# Changing a minibinder against the Tn916 excisionase

The target is the excisionase of transposon Tn916, from Negativicutes.

Target sequence: MKEQSQKLPLNQRFTLTLKEASQYFHIGEKKLRKMAAEDPGAGFLIHNGRKVLIIREEFEQFLRQTSCI

Starting binder: SPELASRFIDRLADLMAEVPLSEAANRMALRAIRRLQAVRRGPREDSIRVTRELIEAARGTEDAPGIVQILQDYLRALQ

The two are predicted to dock like this:
Amino acid sequence: MKEQSQKLPLNQRFTLTLKEASQYFHIGEKKLRKMAAEDPGAGFLIHNGRKVLIIREEFEQFLRQTSCI
Amino acid sequence: SPELASRFIDRLADLMAEVPLSEAANRMALRAIRRLQAVRRGPREDSIRVTRELIEAARGTEDAPGIVQILQDYLRALQ
């Protein structure tokens, strides 16, 4: 019998909610919401009504480029 | 309706969070979300056309049967 699976660990999810991204990236949820509001068309964002999702790998790449590391 | 599209976009997002999809399948799901969002406030006929296109693309995508099923359910709901 198959068992109902739970959600993947955060590091294996393709998309994260703002709360999950806050936990994964150690960035405040308020700051993430501000970033999303300032550039709603950013490639790492998915908007679905009031919900905002972050594409984990795209945001990781964005952070690397923004930090100039 | 925008609400109907939002429900099926949520199912695609849930699939990406619950199942360890291949990279190609994750990219296909993302493509589906973006295309469905782009047409959701326009004529229903556009949503039907785009959903049919996405089903064909998903059938050609390795390990994407969950995406095909969600899109087929959406197409049925649109008609």

Every structure and binding outcome below was computed, and none was measured.

## A17W/L30I

In the starting design, the first reference, binder A17 (helix 1) grazed target K7, L8 and R13, while binder L30 (helix 2) lay against target F14, I46 and I55. The mutant showed diminished predicted binding and could not be placed confidently on the target. Tryptophan's bulk or isoleucine's branching may have spoiled the fit.

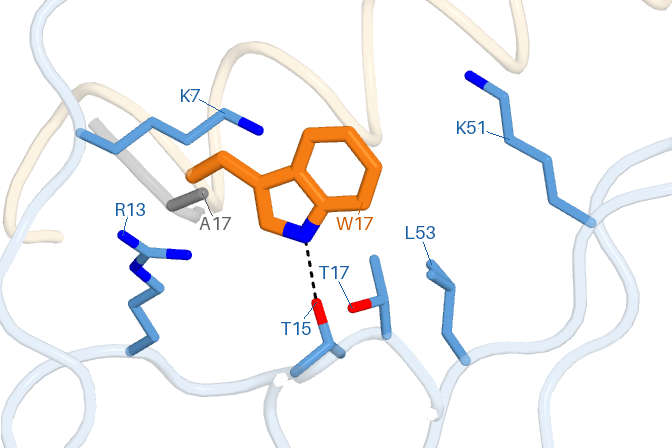
A17W near target K7, R13, T15 and L53, with the old side chain gray, the new one orange and target residues blue. In every panel, a dashed line is a polar contact in that particular model; the text counts only contacts that most of the models share.

## D10T/R34T

Binder D10 (helix 1) hydrogen-bonded to target N48 and formed a salt bridge with target K51. Binder R34 (helix 2) hydrogen-bonded to the target backbone at G43. Against the reference, D10T/R34T was predicted to give a poorer binder. No reliable complex emerged, perhaps because threonine has neither aspartate's charge nor arginine's reach.

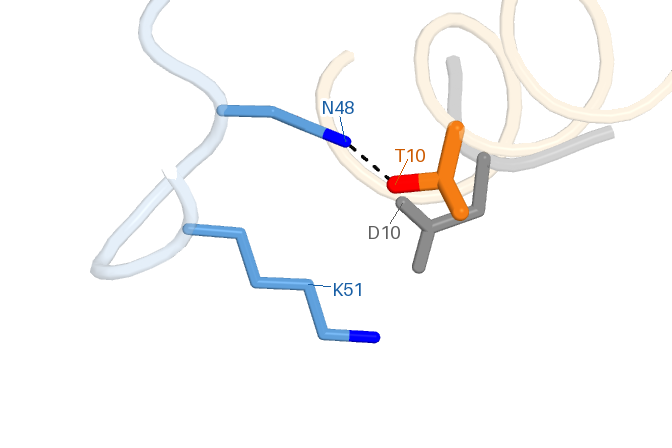
D10T beside target N48 and K51.

## V19Y/R34Y

Tyrosines replaced binder V19, a loop residue brushing target L8, and binder R34, the partner of target G43. Predicted binding worsened. The binding mode was uncertain, so contacts could not show which ring was responsible.

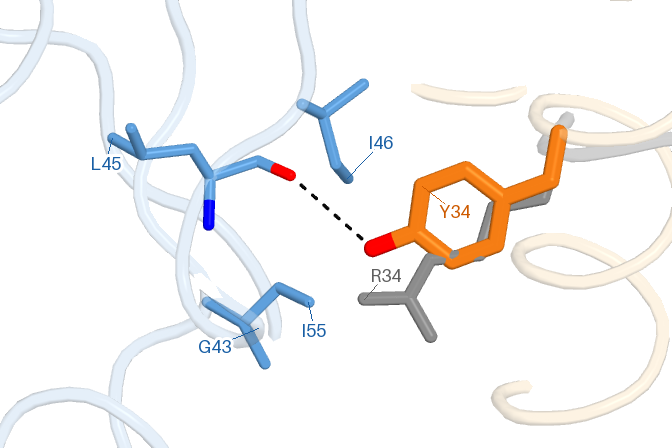
R34Y near target G43, L45, I46 and I55.

## N26F

Binder N26, in helix 2, rested against target F14. Relative to the reference, N26F greatly weakened the modelled association and left no dependable placement. An aromatic neighbour does not guarantee room for another ring, and this spot may prefer something small and polar.

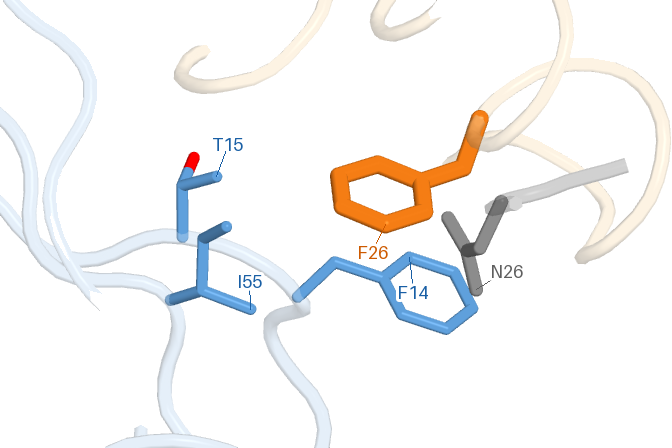
N26F near target F14, T15 and I55.

## R34P

This change put proline into binder helix 2, replacing the arginine that reached target G43. The mutant's predicted binding was diminished, and its position on the target was unresolved. Proline cannot donate a hydrogen bond and may also have distorted the helix.

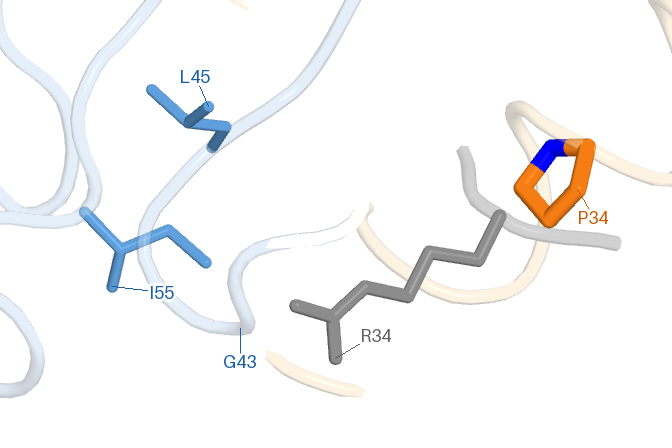
R34P near target G43, L45 and I55.

## A13Y/R34H

Binder A13 (helix 1) only skimmed target T15 and L53, while binder R34 bonded to target G43. The pair was predicted to leave the binder about as good as the reference, and was not kept.

Y13 settled against target N48 and L53, but H34 found no lasting contact. Target N48 gained a hydrogen bond from binder Q37 and lost its contacts with binder S6 and I9. Gains and losses may have cancelled.

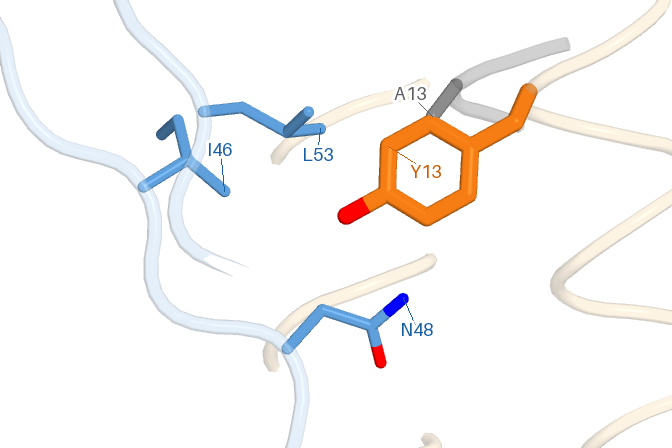
A13Y near target I46, N48 and L53.

## A17L/R34Y

Leucine replaced binder A17, which lightly touched target K7, L8 and R13, and tyrosine replaced binder R34 opposite target G43. Computed binding worsened, with no trustworthy complex to inspect. Crowding at 17 and an unsuitable ring at 34 were both plausible causes.

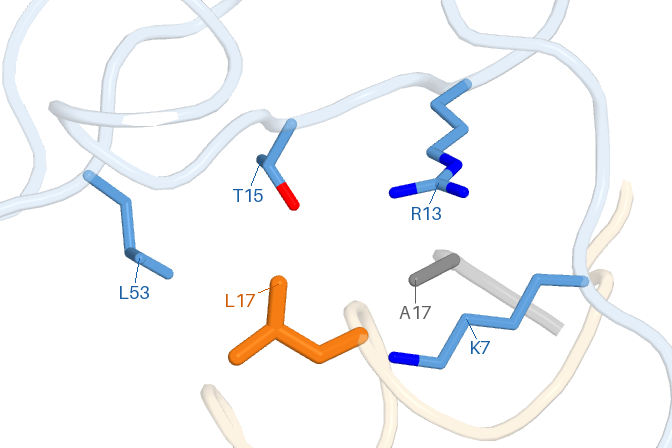
A17L near target K7, R13, T15 and L53.

## E23R

This change reversed the charge of binder E23, a helix 2 residue with no stable target contact. It did not appreciably alter the predicted association, and the starting design remained the reference. The arginine found no steady partner either, which probably explains the indifference.

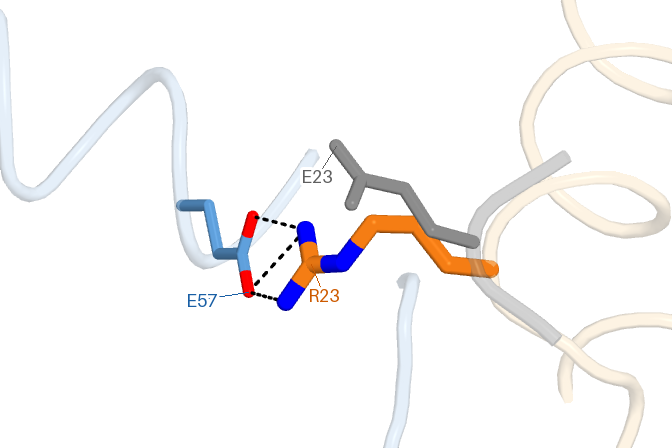
E23R with target E57.

## M16Q/E18T

In binder helix 1, M16 lay against target F14 and T15, and E18 grazed the target stretch from S5 to L8. The mutant showed enhanced predicted binding and became the reference.

Q16 retained the contact with target F14, and T18 nestled against target K7. Binder D10 stopped packing against target K51 but kept the salt bridge. The compact threonine may have suited the target's N-terminal segment, although neither change was tested alone.

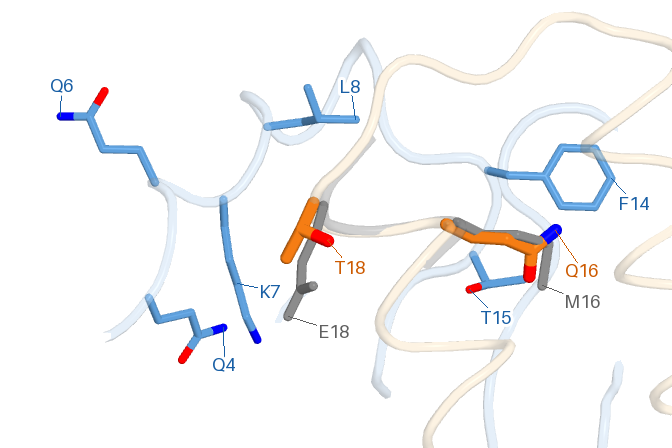
M16Q/E18T near target Q6, K7, L8, F14 and T15.

## Q16R

The binder's new Q16, resting on target F14, was changed to arginine. Against the reference, this was predicted to make a far poorer binder, and no convincing complex formed. Since neutral methionine and glutamine both fitted, the likely trouble was arginine's charge or extra length.

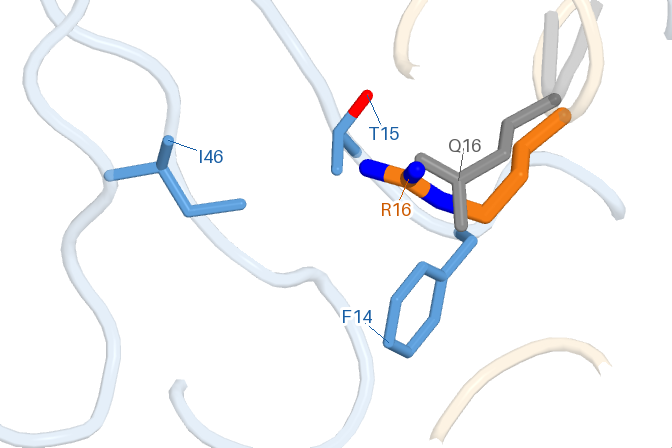
Q16R near target F14, T15 and I46.

## L30W

Binder L30 occupied the hydrophobic patch formed by target F14, I46 and I55. Predicted binding with L30W worsened sharply, and the binder could no longer be positioned with confidence. The indole was probably too large for a site that accommodated leucine.

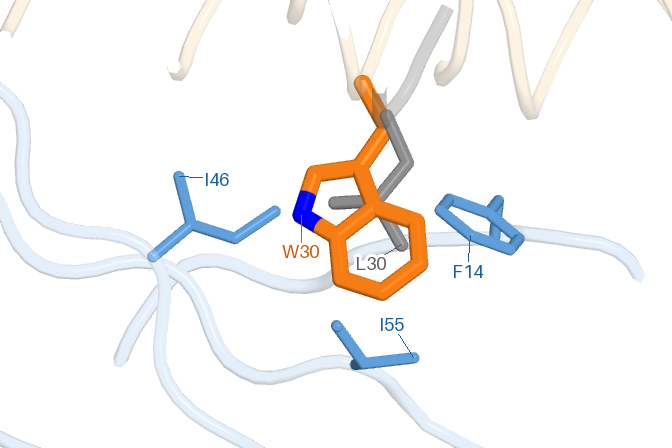
L30W among target F14, I46 and I55.

## I9V/E23R

Binder I9 (helix 1) leaned on target N48, while binder E23 still had no steady partner. Relative to the reference, I9V/E23R strengthened the modelled association, and both changes were carried forward.

V9 still touched target N48 and R23 remained unpaired, so the contacts did not explain the gain. E23R alone had been neutral, but on an earlier background, which left the credit unsettled.

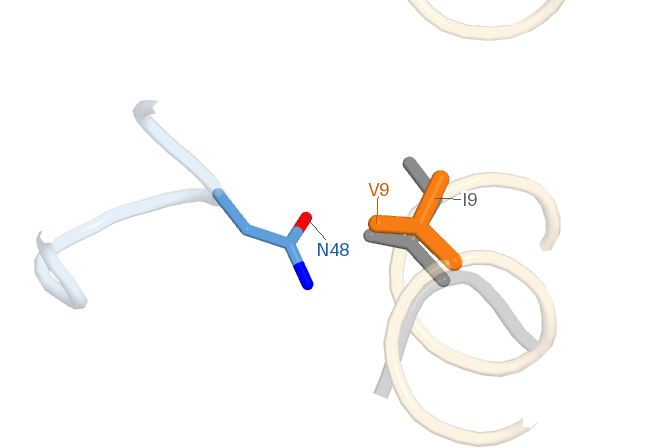
I9V beside target N48.

## V19G/Q37F

Binder V19 brushed target L8 from the loop, and binder Q37 (helix 2) hydrogen-bonded to the backbone of target H47. The mutant's predicted binding was greatly diminished, with no reliable placement. Phenylalanine cannot make that hydrogen bond, and glycine may have loosened the loop.

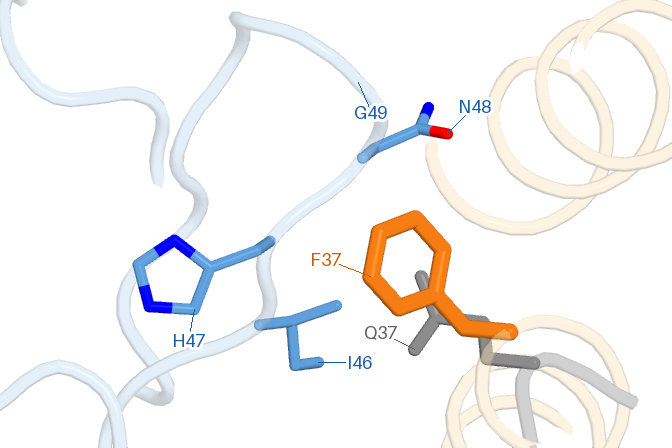
Q37F near target I46, H47 and N48.

## V9S/N26F

Binder V9 sat against target N48, and binder N26 against target F14. V9S/N26F was predicted to give a much poorer binder than the reference.

F26 spread across target F14, T15 and I55, and binder Q16 gained hydrogen bonds to target F14 and T15. However, S9 hardly reached target N48, binder S6 lost its hydrogen bonds there, and binder T18 left target K7. The new contacts apparently could not repay those lost along helix 1.

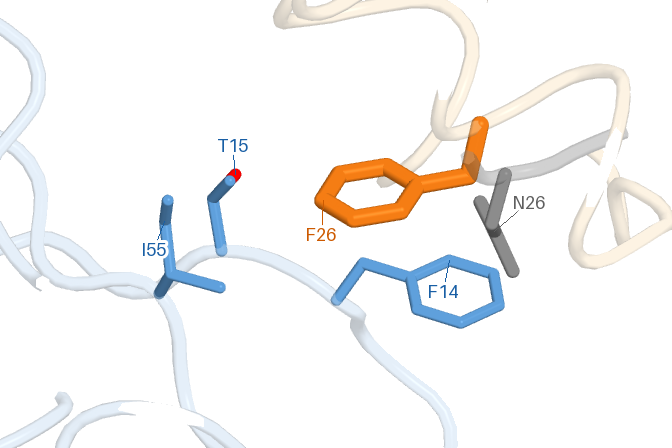
N26F alongside target F14, T15 and I55.

## S6N/N26Y

Binder S6 (helix 1) held target N48 through backbone and side-chain hydrogen bonds, while binder N26 touched target F14. Computed binding worsened markedly.

N6 kept the backbone bond, but its side chain merely rested against target N48. Y26 contacted target F14 and E57, and binder Q16 gained contacts along target R13 to T15. Meanwhile binder L30 came away from target F14 and I46, suggesting that the nearby ring may have disturbed the hydrophobic packing.

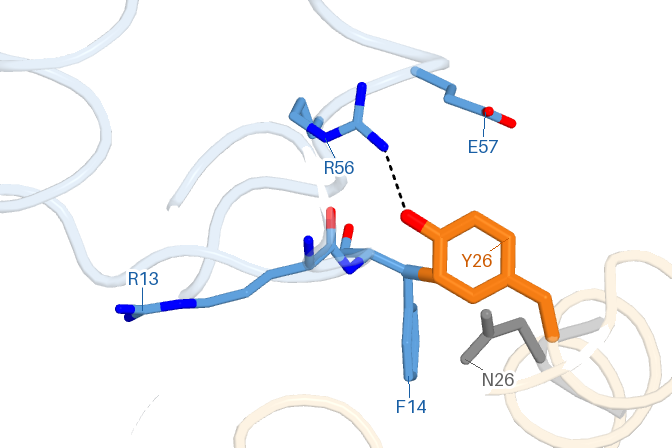
N26Y near target R13, F14, R56 and E57.

## A13L

In the reference, binder A13 only just reached target L53. A13L greatly strengthened the predicted association, and this mutant became the reference.

L13 packed against target I46 and L53, and binder A17 now lay against target R13. Leucine probably filled a hydrophobic gap left by alanine. Unlike the earlier mutant carrying tyrosine here, it preserved the contacts of binder positions 6 and 9 with target N48.

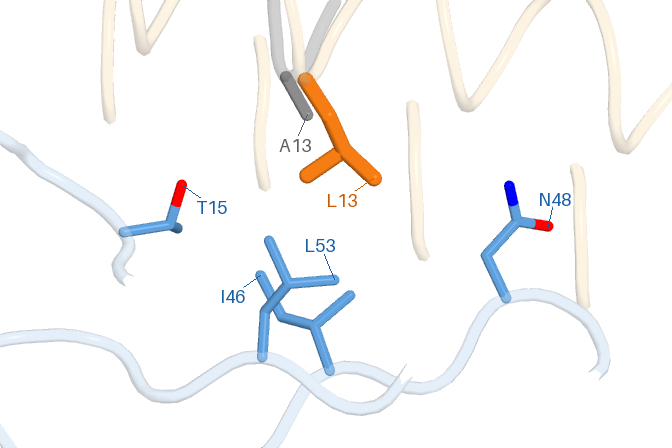
A13L near target T15, I46, N48 and L53.

## S6Q/L30F

Binder S6 hydrogen-bonded to target N48, and binder L30 covered target F14, I46 and I55. The mutant showed strongly diminished predicted binding and was dropped.

F30 touched the same target residues, and Q6 kept a side-chain bond to target N48 but not the backbone one. Binder V9, D10 and A17 respectively lost their packing against target N48, salt bridge to target K51 and contact with target R13. Either larger side chain could have nudged helix 1 out of place.

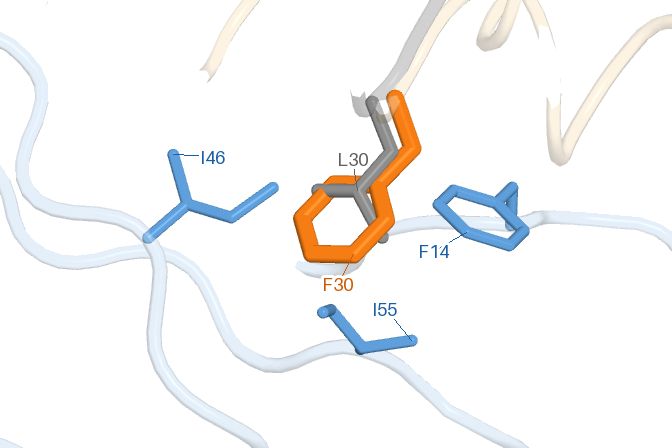
L30F among target F14, I46 and I55.

## The best design and what this target wants

The best design was I9V/A13L/M16Q/E18T/E23R, predicted to bind far better than the start, with a confidently modelled interface.

Final sequence: SPELASRFVDRLLDLQATVPLSRAANRMALRAIRRLQAVRRGPREDSIRVTRELIEAARGTEDAPGIVQILQDYLRALQ

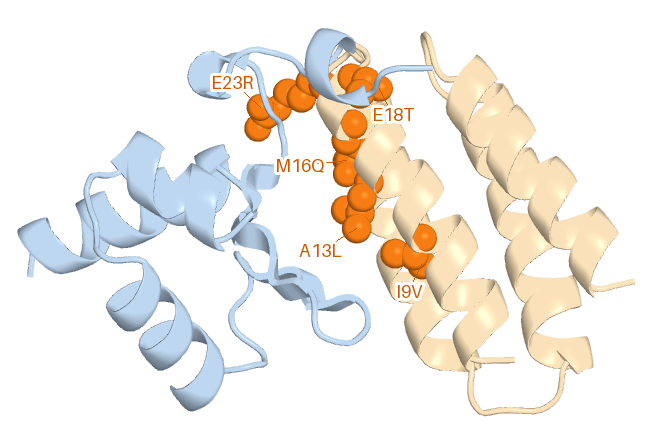
The final complex, with the target pale blue, the binder pale orange and side chains that differ from the start as orange spheres.

The predictions favored medium-sized aliphatic side chains on the target's hydrophobic face: binder L13 against target I46 and L53, and binder L30 against target F14, I46 and I55. A13L was the only gain traced to a single change. Beside target F14, they favored neutral amides, binder Q16 and N26.

Polar contacts surrounded that core. Binder S6 and D10 hydrogen-bonded to target N48 with binder V9 packed alongside, and D10 also paired with target K51. Binder R34 and Q37 reached the target backbone at G43 and H47. Binder A17, T18 and P20 met target K7 and L8, with a backbone hydrogen bond between A17 and L8. The final model also paired binder R23 and R27 with target E57 and E58, though no mutant established the value of those salt bridges.

The predictions argued against aromatic rings at binder positions 26 and 30, arginine at 16 and proline at 34. Larger residues at 6 or 17, serine at 9 and replacements of D10, V19 or Q37 also looked unfavorable, but only paired changes tested them. Overall, the models favored filling the hydrophobic gap while keeping the surrounding hydrogen bonds intact.